Student: The target is a DUF3299 domain-containing protein from Betaproteobacteria: MRPALPSIAPISRRLLTGLALALLSLGALAQGSKAADYPEIQWEELVPRDWNPADSFRDLQHLAGLPDSDDRVQELYDRMRKVWDEAPTVPQLEGKAVKIPGFIVPLEGNANGLREFLLVPYFGACIHTPPPPANQIILVRSKTPLKGFETMSAVWVSGTLGRERKGSDMGVSGYSLQAARVVKYTGK

The starting design is a 64-residue minibinder: MSEIKKEFIDFFENGNVGEFLKKLKAKGKTKAEIYMVAIEVMTLKSKGNFSLESVEKVFEKYLQ

The two are predicted to dock like this:
């Protein structure tokens, strides 16, 4: 009577599974050993071309002449916040490898370094001015804590862009980025 | 070139939004004027019409 194949079959299946995982790992290493190309994108590319925020304010243009103390100015601001925080994102950018420069707004970190921050297109955004539209804010996550980066540090961020709307005390981001690299920006 | 146009060129070229907004406030521009400019400029960006000339027209509309 032949021995039942279950002892051979489980070993064979484990070996095949292990070989498949090993081959996938080697393939990932081979692709990873080629420096991932992170094409630069512009902040303007994050904005859908069919978005027309001014249309949401046609009824309020007459408020532009009012003093800062007028309660109707608050109505304009509140509507601007809503339109900004709900700002649409570009579906085709999901999963894209990108490089983009901006300024750091820290969110999460400790003595070992910064792990989460917002990236914004201009100095002072979220700190000295109201937050930009959500499509102009990227939530950057780094597996490795980043040392030597402060509020408003100018940086290049390279990684995989995603569409993720998330609120924070500093603003609403419409994009996220899994950082492969963060380096100080020394140019304009 | 007006003072506001000069400050916008600096903002446009160098991304110095904080200094630009501070200078608008120092020139007596109201929050509502600044908000409307921000809204219109963002609309120009979304439509691919963001340029020195197009933003200058927005400034003339709201900032005299």

How does it sit?

Tutor: All structures and binding outcomes here are computed, not measured. The binder leans mainly on helix 3. Its Tyr35, Met36 and Ile39 cover a largely hydrophobic surface including target Phe57, Leu76, Met80 and Trp84, while its Met42 and Ser46 meet target Trp51. From helix 2, Val17 and Leu21 touch target Tyr122 and Thr129.

Student: What does Leu21Ser do in the first round?

Tutor: Predicted binding is about the same. The small, polar serine gives up leucine's contact with target Thr129, which seems dispensable here. The starting design remains the current lead.

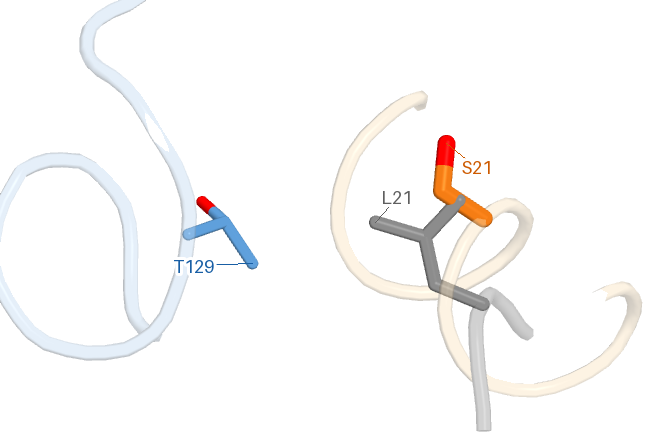
Leu21Ser beside target Thr129, with the old side chain gray, the new one orange and target residues blue. The close-ups each come from a single predicted structure, whose polar contacts are dashed; the description keeps to bonds found in a majority of the models.

Student: What about Thr30Met with Lys47Glu?

Tutor: The pair is predicted to weaken binding and is dropped. In a binder loop, Met30 reaches target Pro67, but Glu47 only grazes target Asn52, where lysine packed. Binder Met42 also loses target Val47 and Trp51. Neither change can be blamed alone.

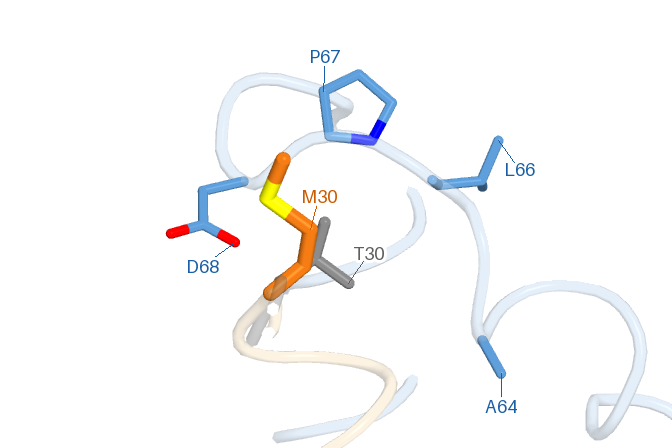
Thr30Met near target Ala64, Leu66, Pro67 and Asp68.

Student: And Tyr35Ile, in helix 3?

Tutor: Predicted affinity holds level, so tyrosine stays. Isoleucine lies against the same target residues, Leu76, Tyr77 and Met80, suggesting that this patch needs hydrophobic cover more than an aromatic ring.

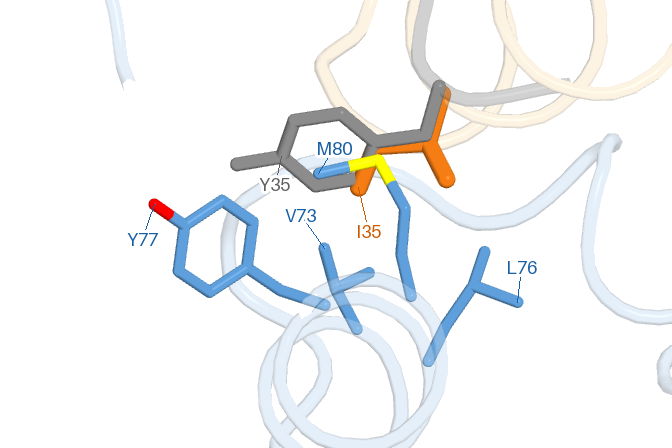
Tyr35Ile with target Val73, Leu76, Tyr77 and Met80.

Student: How does Thr43Trp fare?

Tutor: It underperforms badly in silico and is discarded. Threonine fitted against target Asn52, Pro53 and Ala54, hydrogen-bonding to the Ala54 backbone. With tryptophan, the binder cannot be placed reliably, perhaps because the large ring has no room so near the target's main chain.

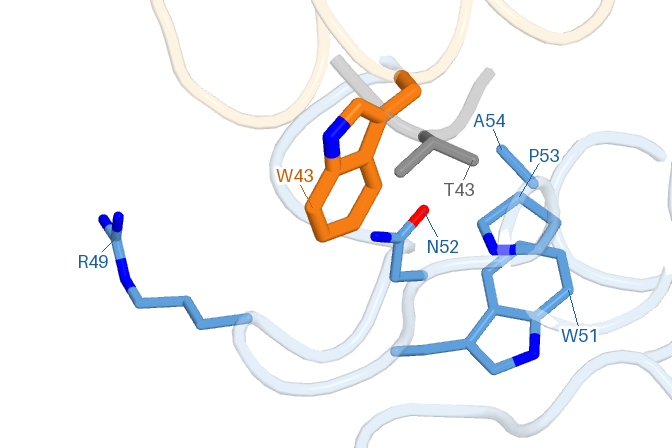
Thr43Trp with target Trp51, Asn52, Pro53 and Ala54.

Student: What happens with Thr30Arg?

Tutor: The modelled interface is no better or worse. Threonine only brushed the target, whereas arginine rests on target Leu66 and Pro67 and hydrogen-bonds to the backbone of Gly65. Restraining such a flexible side chain may offset those gains. The current lead stands.

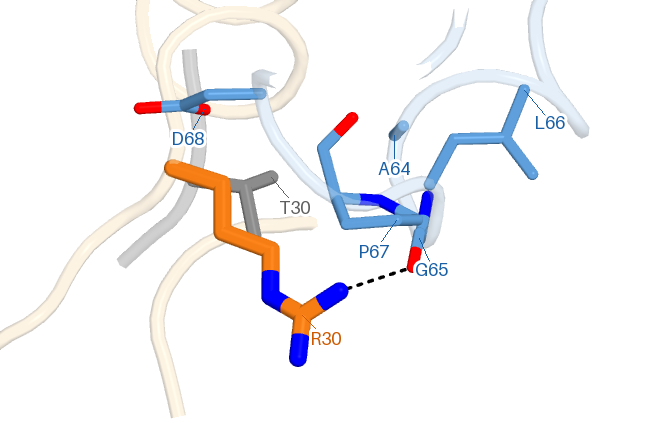
Thr30Arg near target Gly65, Leu66 and Pro67.

Student: And Ala32Tyr together with Lys47Glu?

Tutor: Predicted binding is far weaker, with no trustworthy placement, so neither is kept. Binder Ala32 sat against target Ala64 and Val73, where tyrosine may be too bulky. The earlier design containing Lys47Glu still docked, which casts suspicion on tyrosine without isolating it.

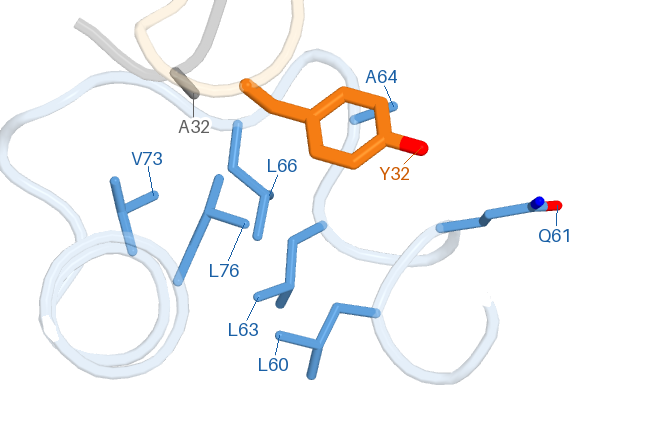
Ala32Tyr among target Leu60, Ala64, Val73 and Leu76.

Student: What do Phe11Arg and Met36Phe do?

Tutor: Together they are predicted to strengthen binding, and this becomes the current lead. The binder shifts, and Phe36 keeps methionine's contacts with target Gln61 and Leu76 while adding Leu60 and Ala64. A broad, rigid ring plausibly fills that hydrophobic patch better. Position 11, in helix 1, has no stable contact before or after, though the credit cannot be divided.

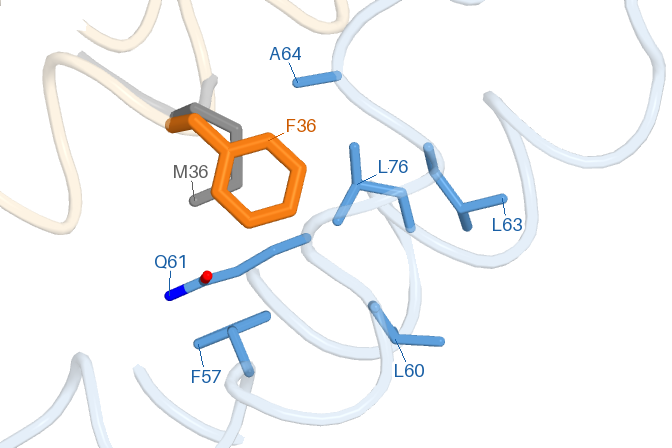
Met36Phe among target Leu60, Gln61, Ala64 and Leu76.

Student: On that design, what does Val41Ile do?

Tutor: Predicted affinity hardly moves, and valine stays. The binder settles differently, but neither side chain at this helix 3 position engages the target steadily.

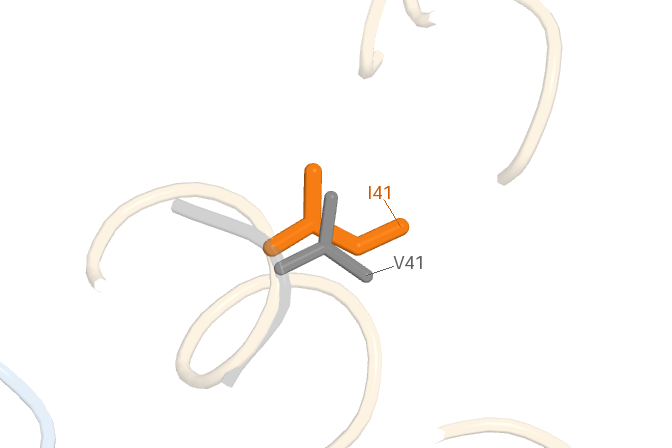
Val41Ile, with no target residue near enough to draw.

Student: How about Tyr35Trp with Lys61Ile?

Tutor: The modelled interface deteriorates, so both are dropped. Trp35 adds target Val73 to tyrosine's partners, but the binder moves and its Ile39 loses target Met80. In helix 4, Ile61 lacks lysine's glancing contact with target Gln61. The larger ring may displace helix 3, although either change could be responsible.

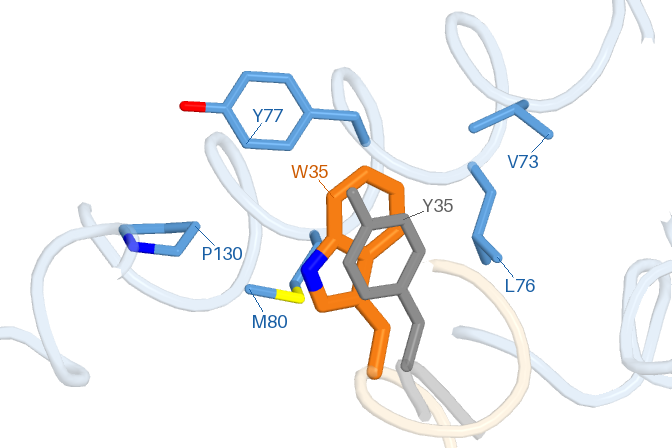
Tyr35Trp with target Val73, Leu76, Tyr77 and Met80.

Student: What comes of Glu7Lys, in helix 1?

Tutor: Predicted affinity rises, and the change joins the current lead. Neither residue holds a steady target contact in this round, so the effect looks indirect. The binder repositions: its Phe8 meets target Tyr185, its Phe12 meets target Pro101, and its Arg11 forms a salt bridge with target Glu40, while some helix 3 contacts lapse. Reversing the charge may help helix 1 approach that acidic residue.

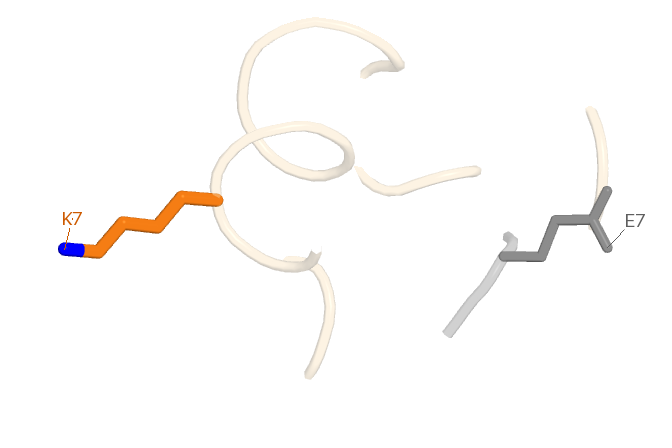
Glu7Lys, with the old binder laid onto the new pose and no target residue near enough to draw.

Student: And Arg11His?

Tutor: It underperforms in silico, so arginine stays. Histidine hydrogen-bonds to target Glu40 and touches target Trp156, but the salt bridge is gone. A shorter, mostly neutral side chain is probably a poorer partner for the carboxylate.

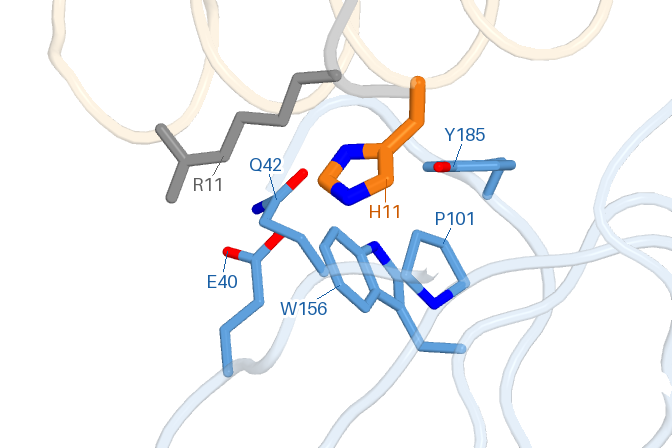
Arg11His near target Glu40 and Trp156.

Student: What about Phe8Ile with Phe12Pro?

Tutor: Predicted binding is essentially unchanged, and neither is adopted. Binder position 8 trades target Tyr185 for Gln42. Loop position 12 keeps target Tyr185 but exchanges Pro101 and Trp156 for Phe103 and Ala154. Binder Asp10 gains packing yet approaches the like charge of target Glu44, so gains and losses may cancel.

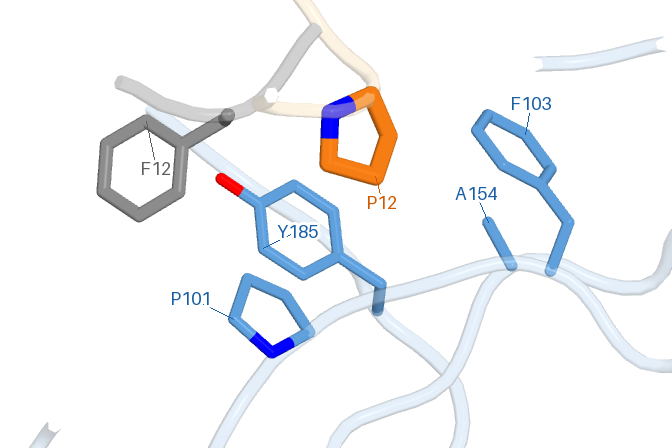
Phe12Pro with target Pro101, Phe103, Ala154 and Tyr185, the old binder laid onto the new pose.

Student: How does Gly48Glu turn out?

Tutor: Predicted affinity falls, and glycine stays. Glutamate forms a salt bridge with target Arg49, which glycine scarcely reached, while binder Leu21 loses target Tyr122. The contacts do not readily explain the result; this binder loop may need glycine's backbone freedom.

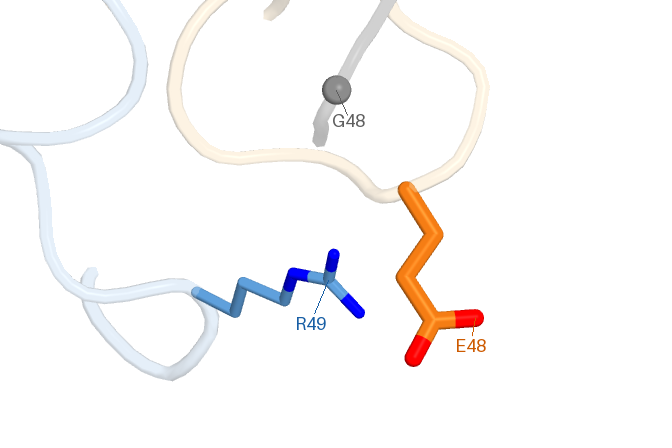
Gly48Glu beside target Arg49.

Student: And Lys45Thr, in helix 3?

Tutor: Predicted binding is much weaker, so it is rejected. Threonine keeps the packing against target Glu44 and the backbone hydrogen bond to target Arg49, but loses lysine's hydrogen bond to target Gln136, probably for lack of reach. Binder Arg11 also loses its salt bridge to target Glu40.

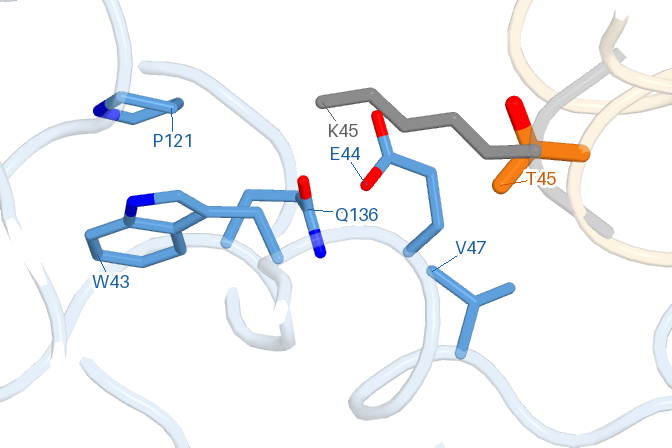
Lys45Thr with target Glu44, Val47 and Gln136.

Student: What if Lys45Leu comes with Ser46Phe?

Tutor: The modelled interface deteriorates sharply, leaving the current lead in place. Leu45 gains partners such as target Trp43 and Pro121, and Phe46 spreads over target Val47, Trp51, Pro53 and Pro133. However, the hydrogen bonds to target Arg49, Trp51 and Gln136 vanish, the binder shifts, and its Arg11 salt bridge breaks. Extra hydrophobic contact apparently cannot replace those polar links.

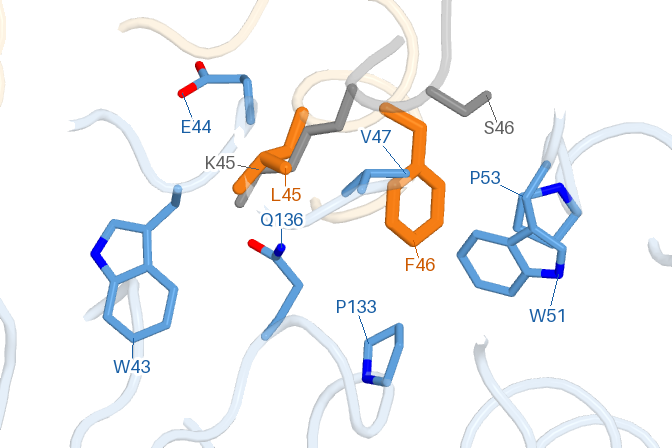
Ser46Phe and Lys45Leu with target Trp43, Val47, Trp51, Pro133 and Gln136.

Student: And Lys45Gly?

Tutor: Predicted affinity falls steeply, so lysine stays. Glycine merely skims target Val47 and may loosen the helix too. Every replacement tried at binder position 45 loses both the hydrogen bond to target Gln136 and the binder's Arg11 salt bridge, suggesting that lysine helps hold the wider arrangement.

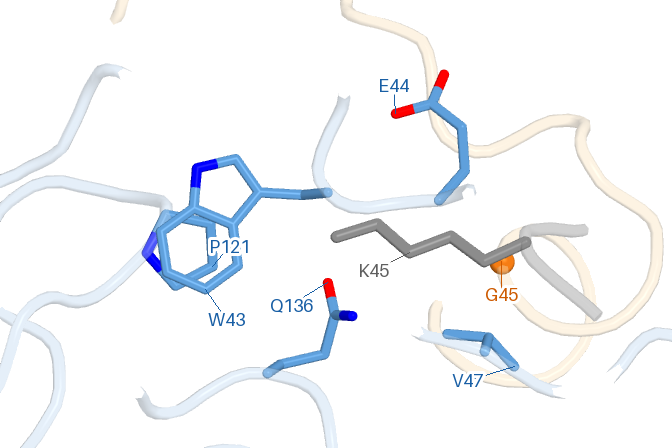
Lys45Gly with target Glu44, Val47 and Gln136.

Student: What does Met42Ala do?

Tutor: It is predicted to strengthen binding greatly, and it is kept. Methionine reached from helix 3 to target Val47, Trp51, Trp84, Pro133 and Gln136; alanine retains only Trp84. Meanwhile, binder Asn14 gains target Trp43, and binder Leu21 gains target Thr129. Methionine may have been a wedge whose removal lets helix 2 settle closer.

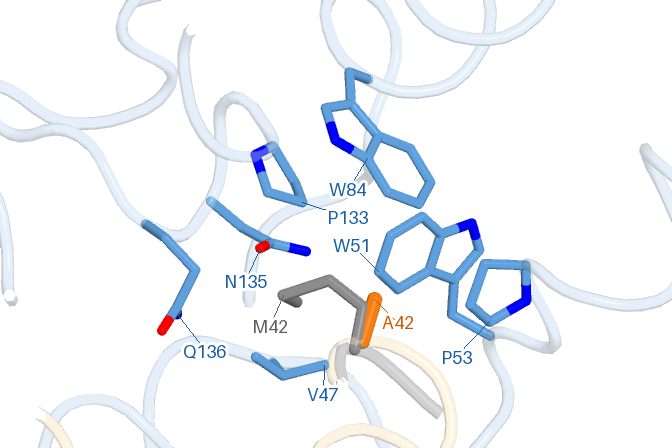
Met42Ala among target Val47, Trp51, Trp84, Pro133 and Gln136.

Student: Which design comes out best overall?

Tutor: The one carrying Glu7Lys, Phe11Arg, Met36Phe and Met42Ala, which far outperforms the start in silico and has a confidently modelled interface. Its sequence is: MSEIKKKFIDRFENGNVGEFLKKLKAKGKTKAEIYFVAIEVATLKSKGNFSLESVEKVFEKYLQ

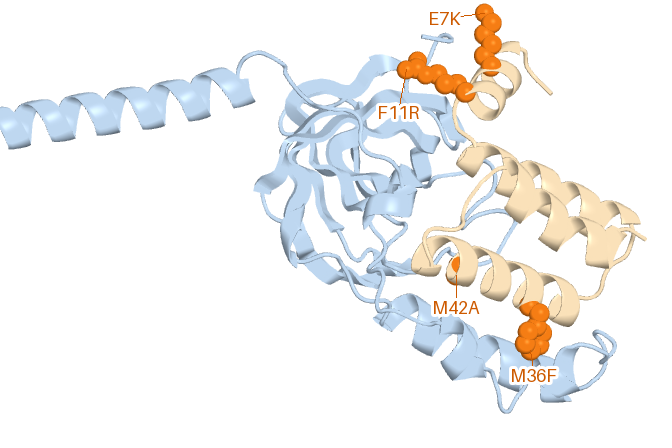
The whole final complex, with the target pale blue, the binder pale orange and side chains that differ from the start as orange spheres.

Student: So what does this target want from a binder?

Tutor: The predictions favor a hydrophobic face on helix 3: tyrosine or isoleucine at 35 against target Leu76, Tyr77 and Met80, Phe36 against target Ala64 and Leu76, and Ile39 and a small Ala42 against target Trp84. Beside it they favor polar anchors, with binder Lys45 bonding to target Gln136 and binder Ser46 to the backbone of target Trp51.

Around helix 1, they favor lysine over glutamate at 7, Arg11 paired with target Glu40, and nonpolar residues at 8 and 12 near target Tyr185. They argue against replacing binder Lys45, putting glutamate at 48 or tryptophan at 43 and, less certainly, enlarging 32 or 35. More contact at one position need not raise predicted affinity, and a smaller side chain can serve better if it lets the rest of the binder sit well.